The target is a bacterial plasmid stabilization system protein.

Target sequence: MYQVIVLPKALKDLSNLDKSIAKRVTDKLMWLSDKIETINPLALKSNLSGFYKLKIGGYRALYDIDHIKKIIYVHKIGHRKEIYKY

Starting nanobody, numbered sequentially along the chain: QVQLVESGGGSVQAGGSLRLSCAASGQTSSINVMGWFRQAPGKEREGVAALLTGIGIAYYADSVKGRFTVSLDNAKNTVYLQMNSLKPEDTALYYCAAAVEAFLGWSSEELYDYWGQGTQVTVSA

Predicted starting complex, target first:
């Protein structure tokens, strides 16, 4: 099972969300951490910067993965229109 | 750099309630996770509840959901564990723990940086 670390920007993003939405986001991230070892690595999509996106309703969590340390780093959380950067 | 002091333990009859307190002092602004653990005699220490402090999102072990509530008083740098409908199997030494890193794997002891000395909770039948 991978660990999930919420980096400072993403932690601030969570603090700005409604509490019920923030709970759904963290629940989905914990789901991802449990499932990541069973997900086909080739099915994971990344953007130009090597980040992945997790869909939570109209929201996205931008993350990357250190498979050696078994850590998911969450970099940014926001509405799908606001999350894209390259 | 952070000191944690638990209080509020004691003896109570089954069905009763207790509120544990964990007062944090020192460089407390760096803390992003506060957790409660317990160790019953002859058992391994287990996670009970945790709070992502800046956001107020709480997590609970299945065995305590609906009976225990974790909360934070930011003004006092104190986290609480309200324990209701107590059962004899809740008897344990309860520890407060704190971490700098904002991780979501709240029940993993190795991720916590600071630990209190524990407070005893005893629930009689």
């Amino acid at each position: 099972m991978y660990q999930v670390i919420v980096l400072p920007k993403a932690l601030k993003d969570l603090s700005n969300l409604d509490k019920s939405i923030a709970k759904r986001v963290t629940d989905k991230l914990m789901w991802l951490s449990d499932k990541i070892e069973t997900i086909n690595p080739l099915a994971l999509k990344s953007n130009l910067s090597g980040f992945y996106k997790l869909k939570i309703g109209g929201y996205r969590a931008l993350y990357d993965i250190d498979h050696i340390k078994k850590i998911i780093y969450v970099h940014k959380i926001g509405h799908r229109k606001e999350i894209y950067k390259y | 750099q952070v000191q944690l002091v638990e209080s509020g333990g004691g003896s109570v009859q089954a069905g009763g309630s207790l509120r544990l307190s964990c007062a944090a002092s020192g460089q407390t602004s760096s803390i992003n996770v506060m957790g409660w653990f317990r160790q019953a005699p002859g058992k391994e220490r287990e996670g009970v509840a945790a709070l992502l402090t800046g956001i107020g999102i709480a997590y609970y072990a299945d065995s305590v959901k609906g009976r225990f509530t974790v909360s934070l008083d930011n003004a006092k740098n104190t986290v609480y564990l309200q324990m209701n409908s107590l059962k004899p199997e809740d008897t344990a030494l309860y520890y407060c723990a704190a971490a700098v890193e904002a991780f979501l794997g709240w029940s993993s002891e190795e991720l916590y940086d600071y630990w209190g000395q524990g407070t005893q909770v005893t629930v009689s039948a």

All structures and binding outcomes described here are computational predictions, and none has been measured.

With I55Y and A102L, the first step, the binder is predicted to bind the target far less tightly. In the starting design, Ile55 in CDR2 rests against the target's helical Leu11, Leu14 and Ser15. Ala102 in CDR3 touches Leu11 and makes a backbone hydrogen bond with the target's strand at Val6. The variant has no reliable modelled pose. Both replacements add bulk near Leu11, so crowding is plausible, but their effects cannot be separated. The starting sequence remains the working design.

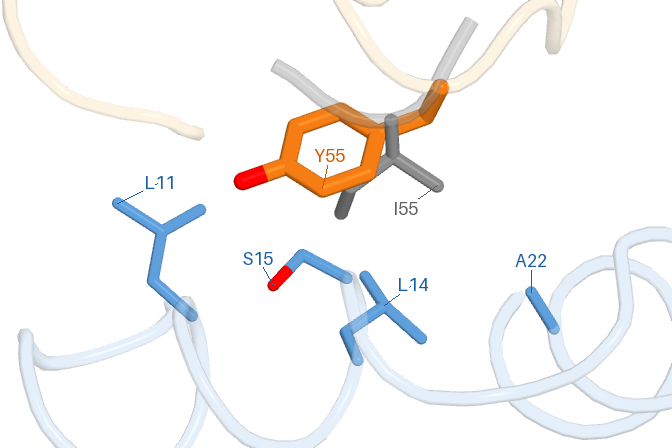
I55Y beside the target's Leu11, Leu14, Ser15 and Ala22, with the old side chain gray, the new one orange and target residues blue. The close-ups each come from a single predicted structure, whose polar contacts are dashed; the discussion ignores those that don't recur across predictions.

As a result of F103H in CDR3, predicted affinity is essentially neither gained nor lost. The binder's Phe103 only grazes the target's Val4 and Ile5, while histidine settles against Ile5. A smaller, more polar ring serves about as well, suggesting that little depends on this side chain. The replacement is not kept.

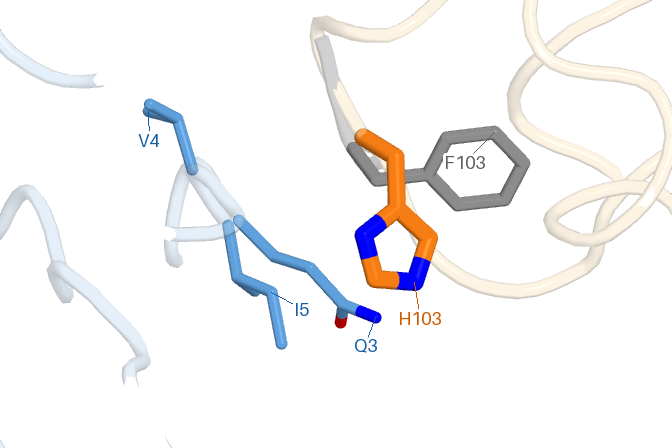
F103H with the target's Gln3, Val4 and Ile5.

In this binder, I55M reduces predicted binding. Methionine meets the same target residues as isoleucine, Leu11, Leu14 and Ser15, so the contacts do not explain the drop. A long, flexible chain may fit this helical surface less well than a compact, branched one. Ile55 stays.

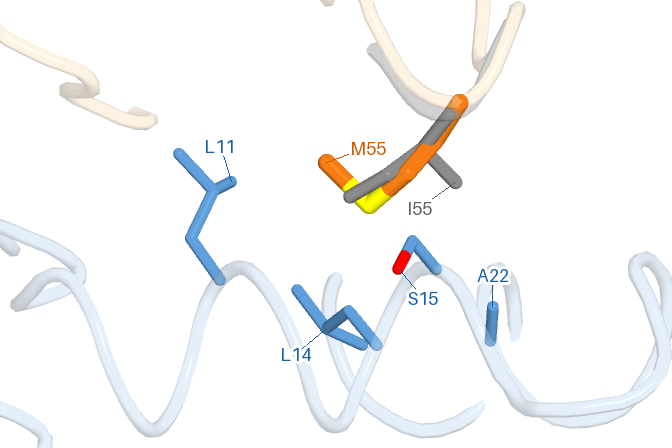
I55M with the target's Leu11, Leu14, Ser15 and Ala22.

With G54T in CDR2, the binder is expected to bind about as tightly as the working design. Its Gly54 lies at the edge of contact with the target's Ser15. Threonine reaches the target's Leu11, but the neighboring Ile55 loses its own contact there, so the two changes may cancel. Gly54 is retained.

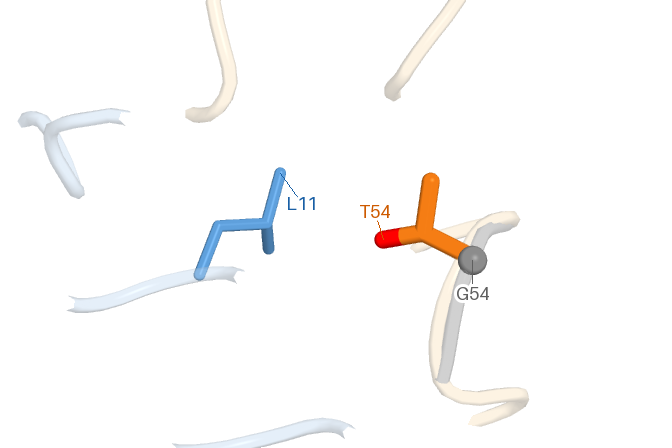
G54T beside the target's Leu11.

As a result of N32E and F103Y, much of the predicted affinity is lost. Position 32, in CDR1, only brushes the target's Leu11 as either residue, while Tyr103 lies against the target's Gln3 and Ile5. Elsewhere, the binder's Ile55 loses Leu11 and its Glu101 loses Ile5. A new negative charge near a hydrophobic leucine could be costly, though this step alone cannot assign the loss. Neither replacement is kept.

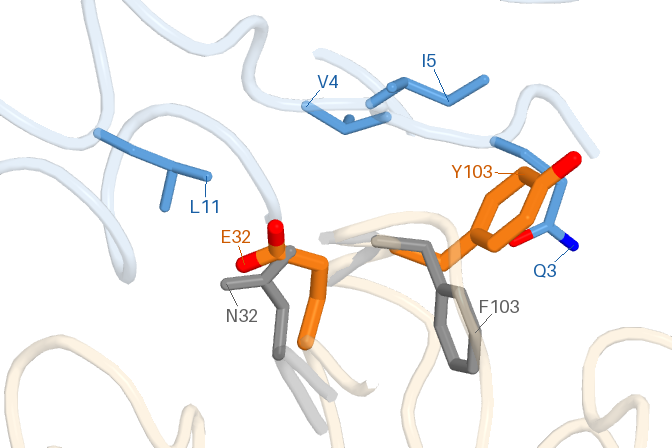
F103Y and N32E with the target's Gln3, Val4, Ile5 and Leu11.

In this binder, I55R with L104P sharply reduces predicted binding. Leu104 in CDR3 normally makes a backbone hydrogen bond with the target's Val4, and its side chain sits among Val4, Val6, Thr26, Leu29 and Met30, where strand meets helix. The variant cannot be placed on the target with confidence. Proline has no backbone NH to donate, and arginine brings a long, charged chain to the leucines that Ile55 touches, so either could be responsible. The working design is unchanged.

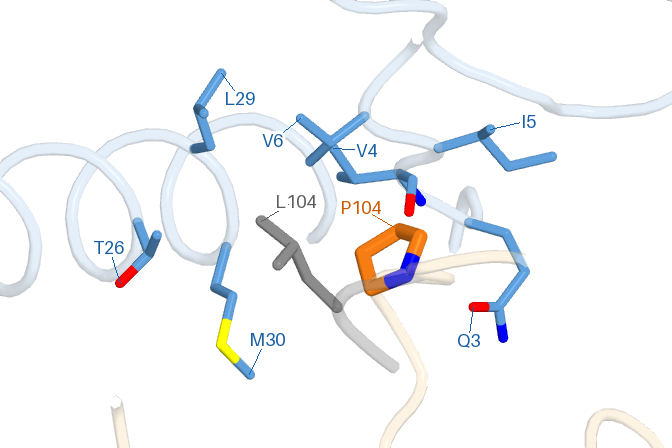
L104P, with the variant laid onto the earlier design's pose, among the target's Gln3, Val4, Ile5, Val6, Thr26, Leu29 and Met30.

With G56S and L104P, the binder is predicted to bind far less tightly. Its Ser56 in CDR2 preserves the glycine's backbone hydrogen bond to the target's Lys19. Pro104 still touches the target's Val4, Thr26 and Met30, but loses the backbone bond with Val4 and the packing against Val6 and Leu29. The binder's Leu111 picks up Ile5, while Ile55 lets go of Leu11. Proline is the likelier cause, given those losses and the previous step, although it is never tested alone. Both replacements are dropped.

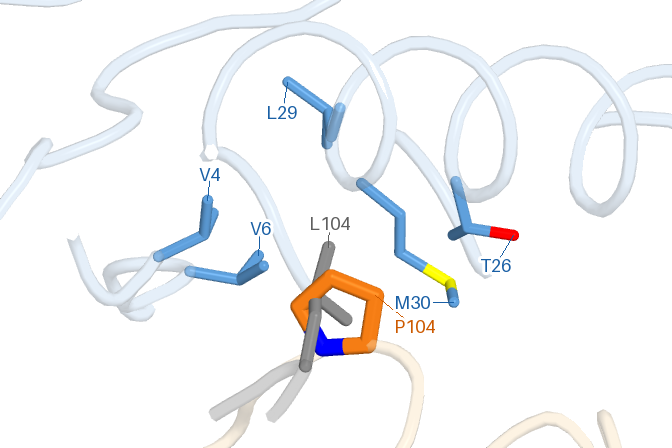
L104P among the target's Val4, Val6, Thr26, Leu29 and Met30.

As a result of F103Y alone, computed affinity is about the same. Tyrosine again turns phenylalanine's glancing contact into packing against the target's Gln3 and Ile5, and the binder's Glu101 again loses Ile5. Since this exchange costs little by itself, the large loss with N32E and F103Y points to Glu32, alone or in combination with the tyrosine. Phe103 stays.

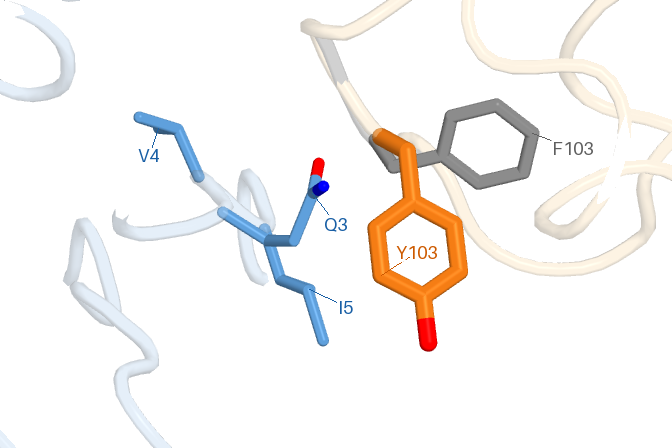
F103Y with the target's Gln3, Val4 and Ile5.

In this binder, L52F with L111Q does not appreciably alter predicted binding. Position 52 in CDR2 has no consistent target contact as either residue. In CDR3, Gln111 only skims the target's Gln3, against which leucine packs. The binder's Tyr59 gains a hydrogen bond to the target's Asp27, and Ile55 loses Leu11. These small shifts may offset one another, and the pair is not carried forward.

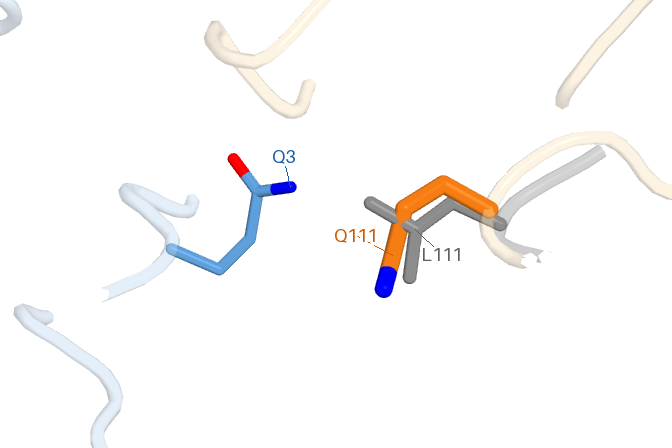
L111Q beside the target's Gln3.

With I55V and D113N, the binder is predicted to bind more tightly. Its Val55 keeps the target's Leu14 and Ser15 but gives up Leu11, and Phe103 now rests against the target's Gln3. Position 113 in CDR3 makes no lasting target contact before or after. Valine may suit a site where methionine fares worse by staying short and branched, but removing the aspartate's charge could also help indirectly. Both replacements enter the working design.

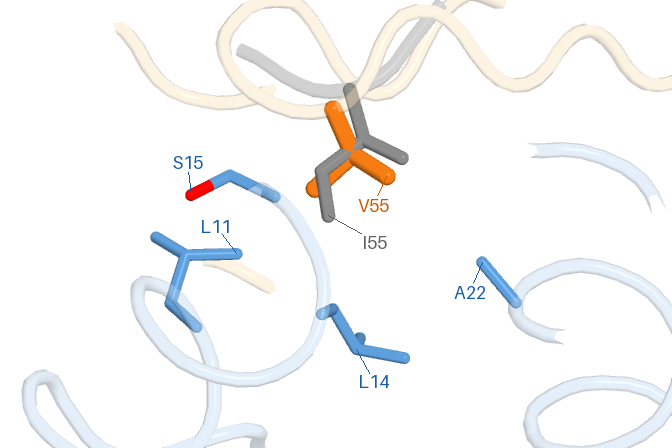
I55V with the target's Leu11, Leu14, Ser15 and Ala22.

As a result of L52F and Y59R, both in CDR2, predicted affinity is lost. In the current working design, Leu52 touches the target's Leu11, a contact that phenylalanine does not keep. The binder's Tyr59 lies against the target's Lys23 and hydrogen-bonds to Thr26. Arginine retains that bond and adds a salt bridge to Asp27, but places its positive charge near Lys23. Repulsion, lost packing or both may outweigh the salt bridge. Neither replacement is adopted.

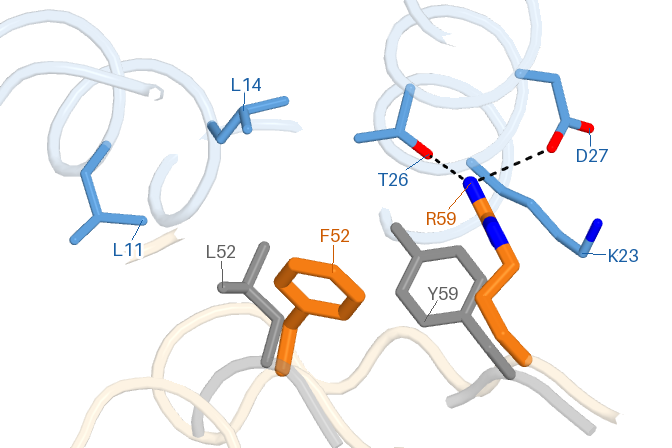
Y59R and L52F with the target's Leu11, Leu14, Lys23, Thr26 and Asp27.

In this binder, Y59I with G105F reduces predicted binding. Ile59 touches the target's Met30 but gives up tyrosine's contact with Lys23 and its hydrogen bond to Thr26. In CDR3, where Gly105 hardly meets the target's Gln3, phenylalanine spreads over Met1, Gln3, Val4, Met30 and Ser33. The backbones of binder residues 104 and 105 also gain hydrogen bonds to Gln3. The broader contact brings no net benefit, perhaps because Tyr59 matters more, though the phenylalanine could carry its own cost. The pair is set aside.

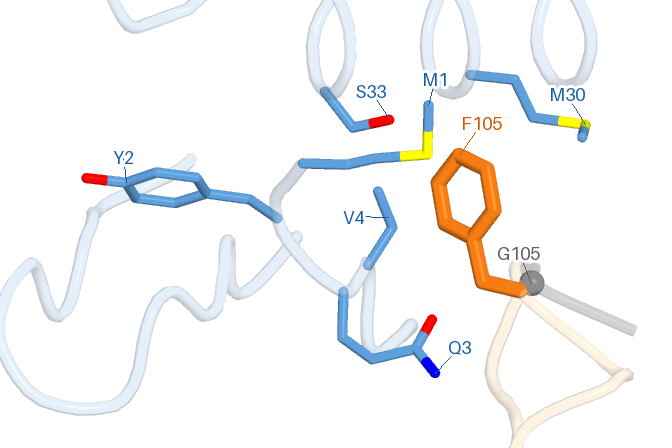
G105F with the target's Met1, Tyr2, Gln3, Val4, Met30 and Ser33.

With G54K, the binder is expected to bind about as tightly as before. Like glycine, the lysine makes only marginal contact with the target's Ser15, and probably points toward solvent. The working design keeps Gly54 at this step.

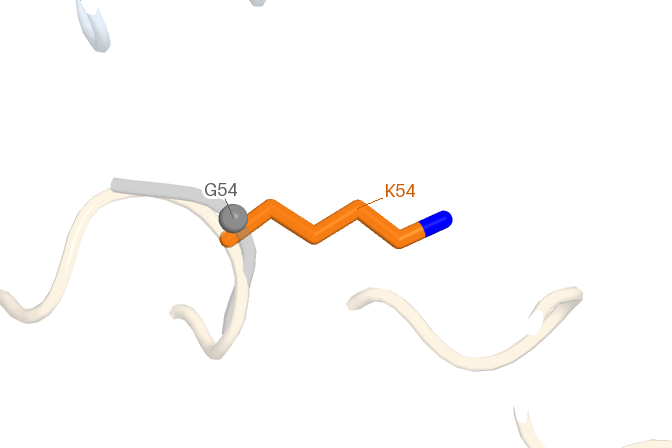
G54K, with no target residue close enough to be drawn.

As a result of L111M, predicted affinity is gained. Leucine and methionine both lie against the target's Gln3, so the contacts offer no clear reason. The flexible, unbranched methionine may adapt better to this part of the strand. Met111 joins the working design.

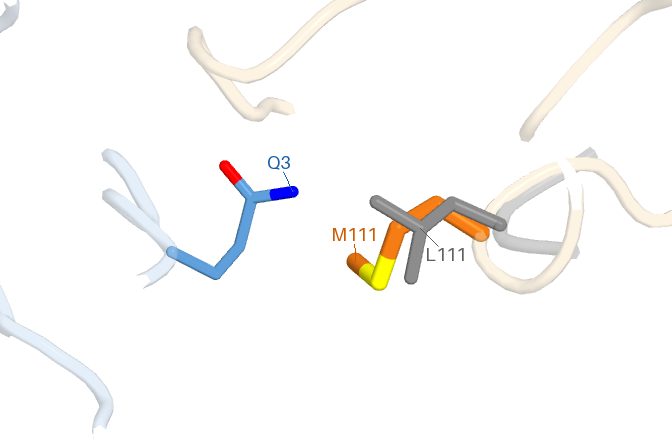
L111M beside the target's Gln3.

In this binder, G54K with G105K boosts predicted binding. Lys54 again stays at the margin of the target's Ser15. The binder's Gly105 by now has a backbone hydrogen bond to the target's Gln3, which lysine preserves. Lys105 also packs against Gln3 and Met30, hydrogen-bonds to Ser33 and the backbone of Tyr2, and forms a salt bridge with Asp34. Its hydrocarbon stem and charged tip suit a surface that runs from nonpolar to acidic. Because G54K alone made little difference, Lys105 probably supplies the gain. Both are carried forward.

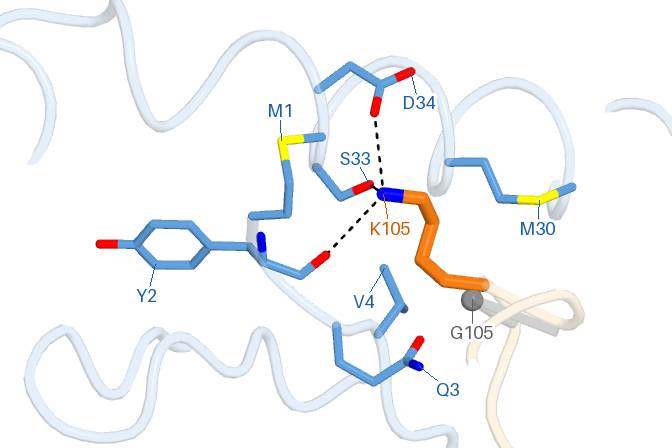
G105K with the target's Met1, Tyr2, Gln3, Val4, Met30, Ser33 and Asp34.

With I57K and F103Y, the binder is predicted to bind far less tightly. In the working design, Ile57 in CDR2 lies along the target's helix at Lys19, Ala22, Lys23 and Thr26, and Phe103 touches Gln3. No dependable pose emerges for the variant. F103Y alone was tolerated in the starting design, so suspicion falls on Lys57, which would put a positive charge between the target's lysines. Neither replacement is kept.

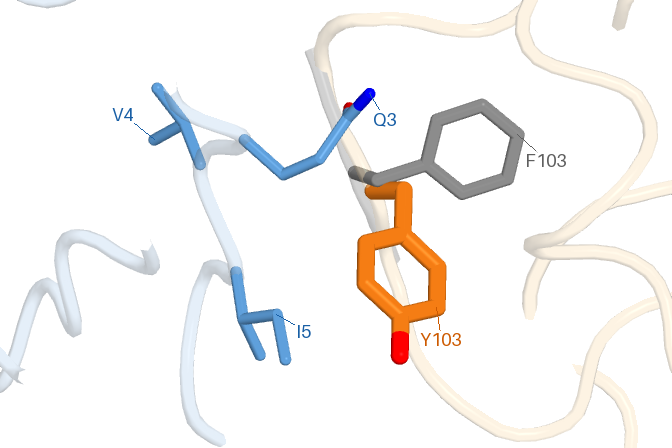
F103Y with the target's Gln3, Val4 and Ile5.

The best design overall carries G54K, I55V, G105K, L111M and D113N. It is predicted to bind far better than the starting nanobody, and its interface is modelled with confidence.

Final sequence: QVQLVESGGGSVQAGGSLRLSCAASGQTSSINVMGWFRQAPGKEREGVAALLTKVGIAYYADSVKGRFTVSLDNAKNTVYLQMNSLKPEDTALYYCAAAVEAFLKWSSEEMYNYWGQGTQVTVSA

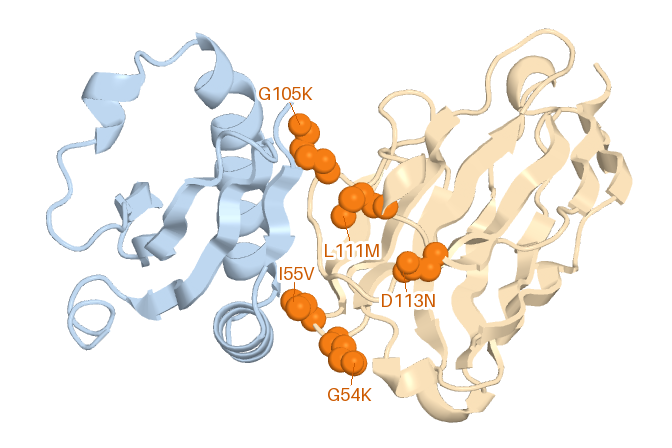
The whole final complex, with the target pale blue, the binder pale orange and the side chains that differ from the start as orange spheres.

The predictions favor a binder whose CDR3 pairs with the target's strand while CDR2 covers the neighboring helices. In CDR3, that means backbone hydrogen bonds from Ala102 to the target's Val6 and from Leu104 to Val4, with the leucine side chain filling the largely hydrophobic patch between strand and helix. Lysine is favored at binder position 105, reaching the target's Ser33 and Asp34, and methionine at 111, against Gln3. In CDR2, the predictions favor a compact, branched hydrophobic residue at 55 against the target's Leu14 and Ser15, and leucine at 52 beside Leu11. They also favor keeping Ile57 along the lysine-bearing helix and Tyr59, whose ring packs there while it hydrogen-bonds to Thr26. Binder positions 54 and 103 appear tolerant of the replacements tried.

The predictions argue against a longer or bulkier side chain at binder position 55, proline at 104, glutamate at 32, and positive charge at 57 or 59 near the target's Lys19 and Lys23. Of these cautions, only methionine at 55 is tested on its own, and the rest are inferred from paired replacements.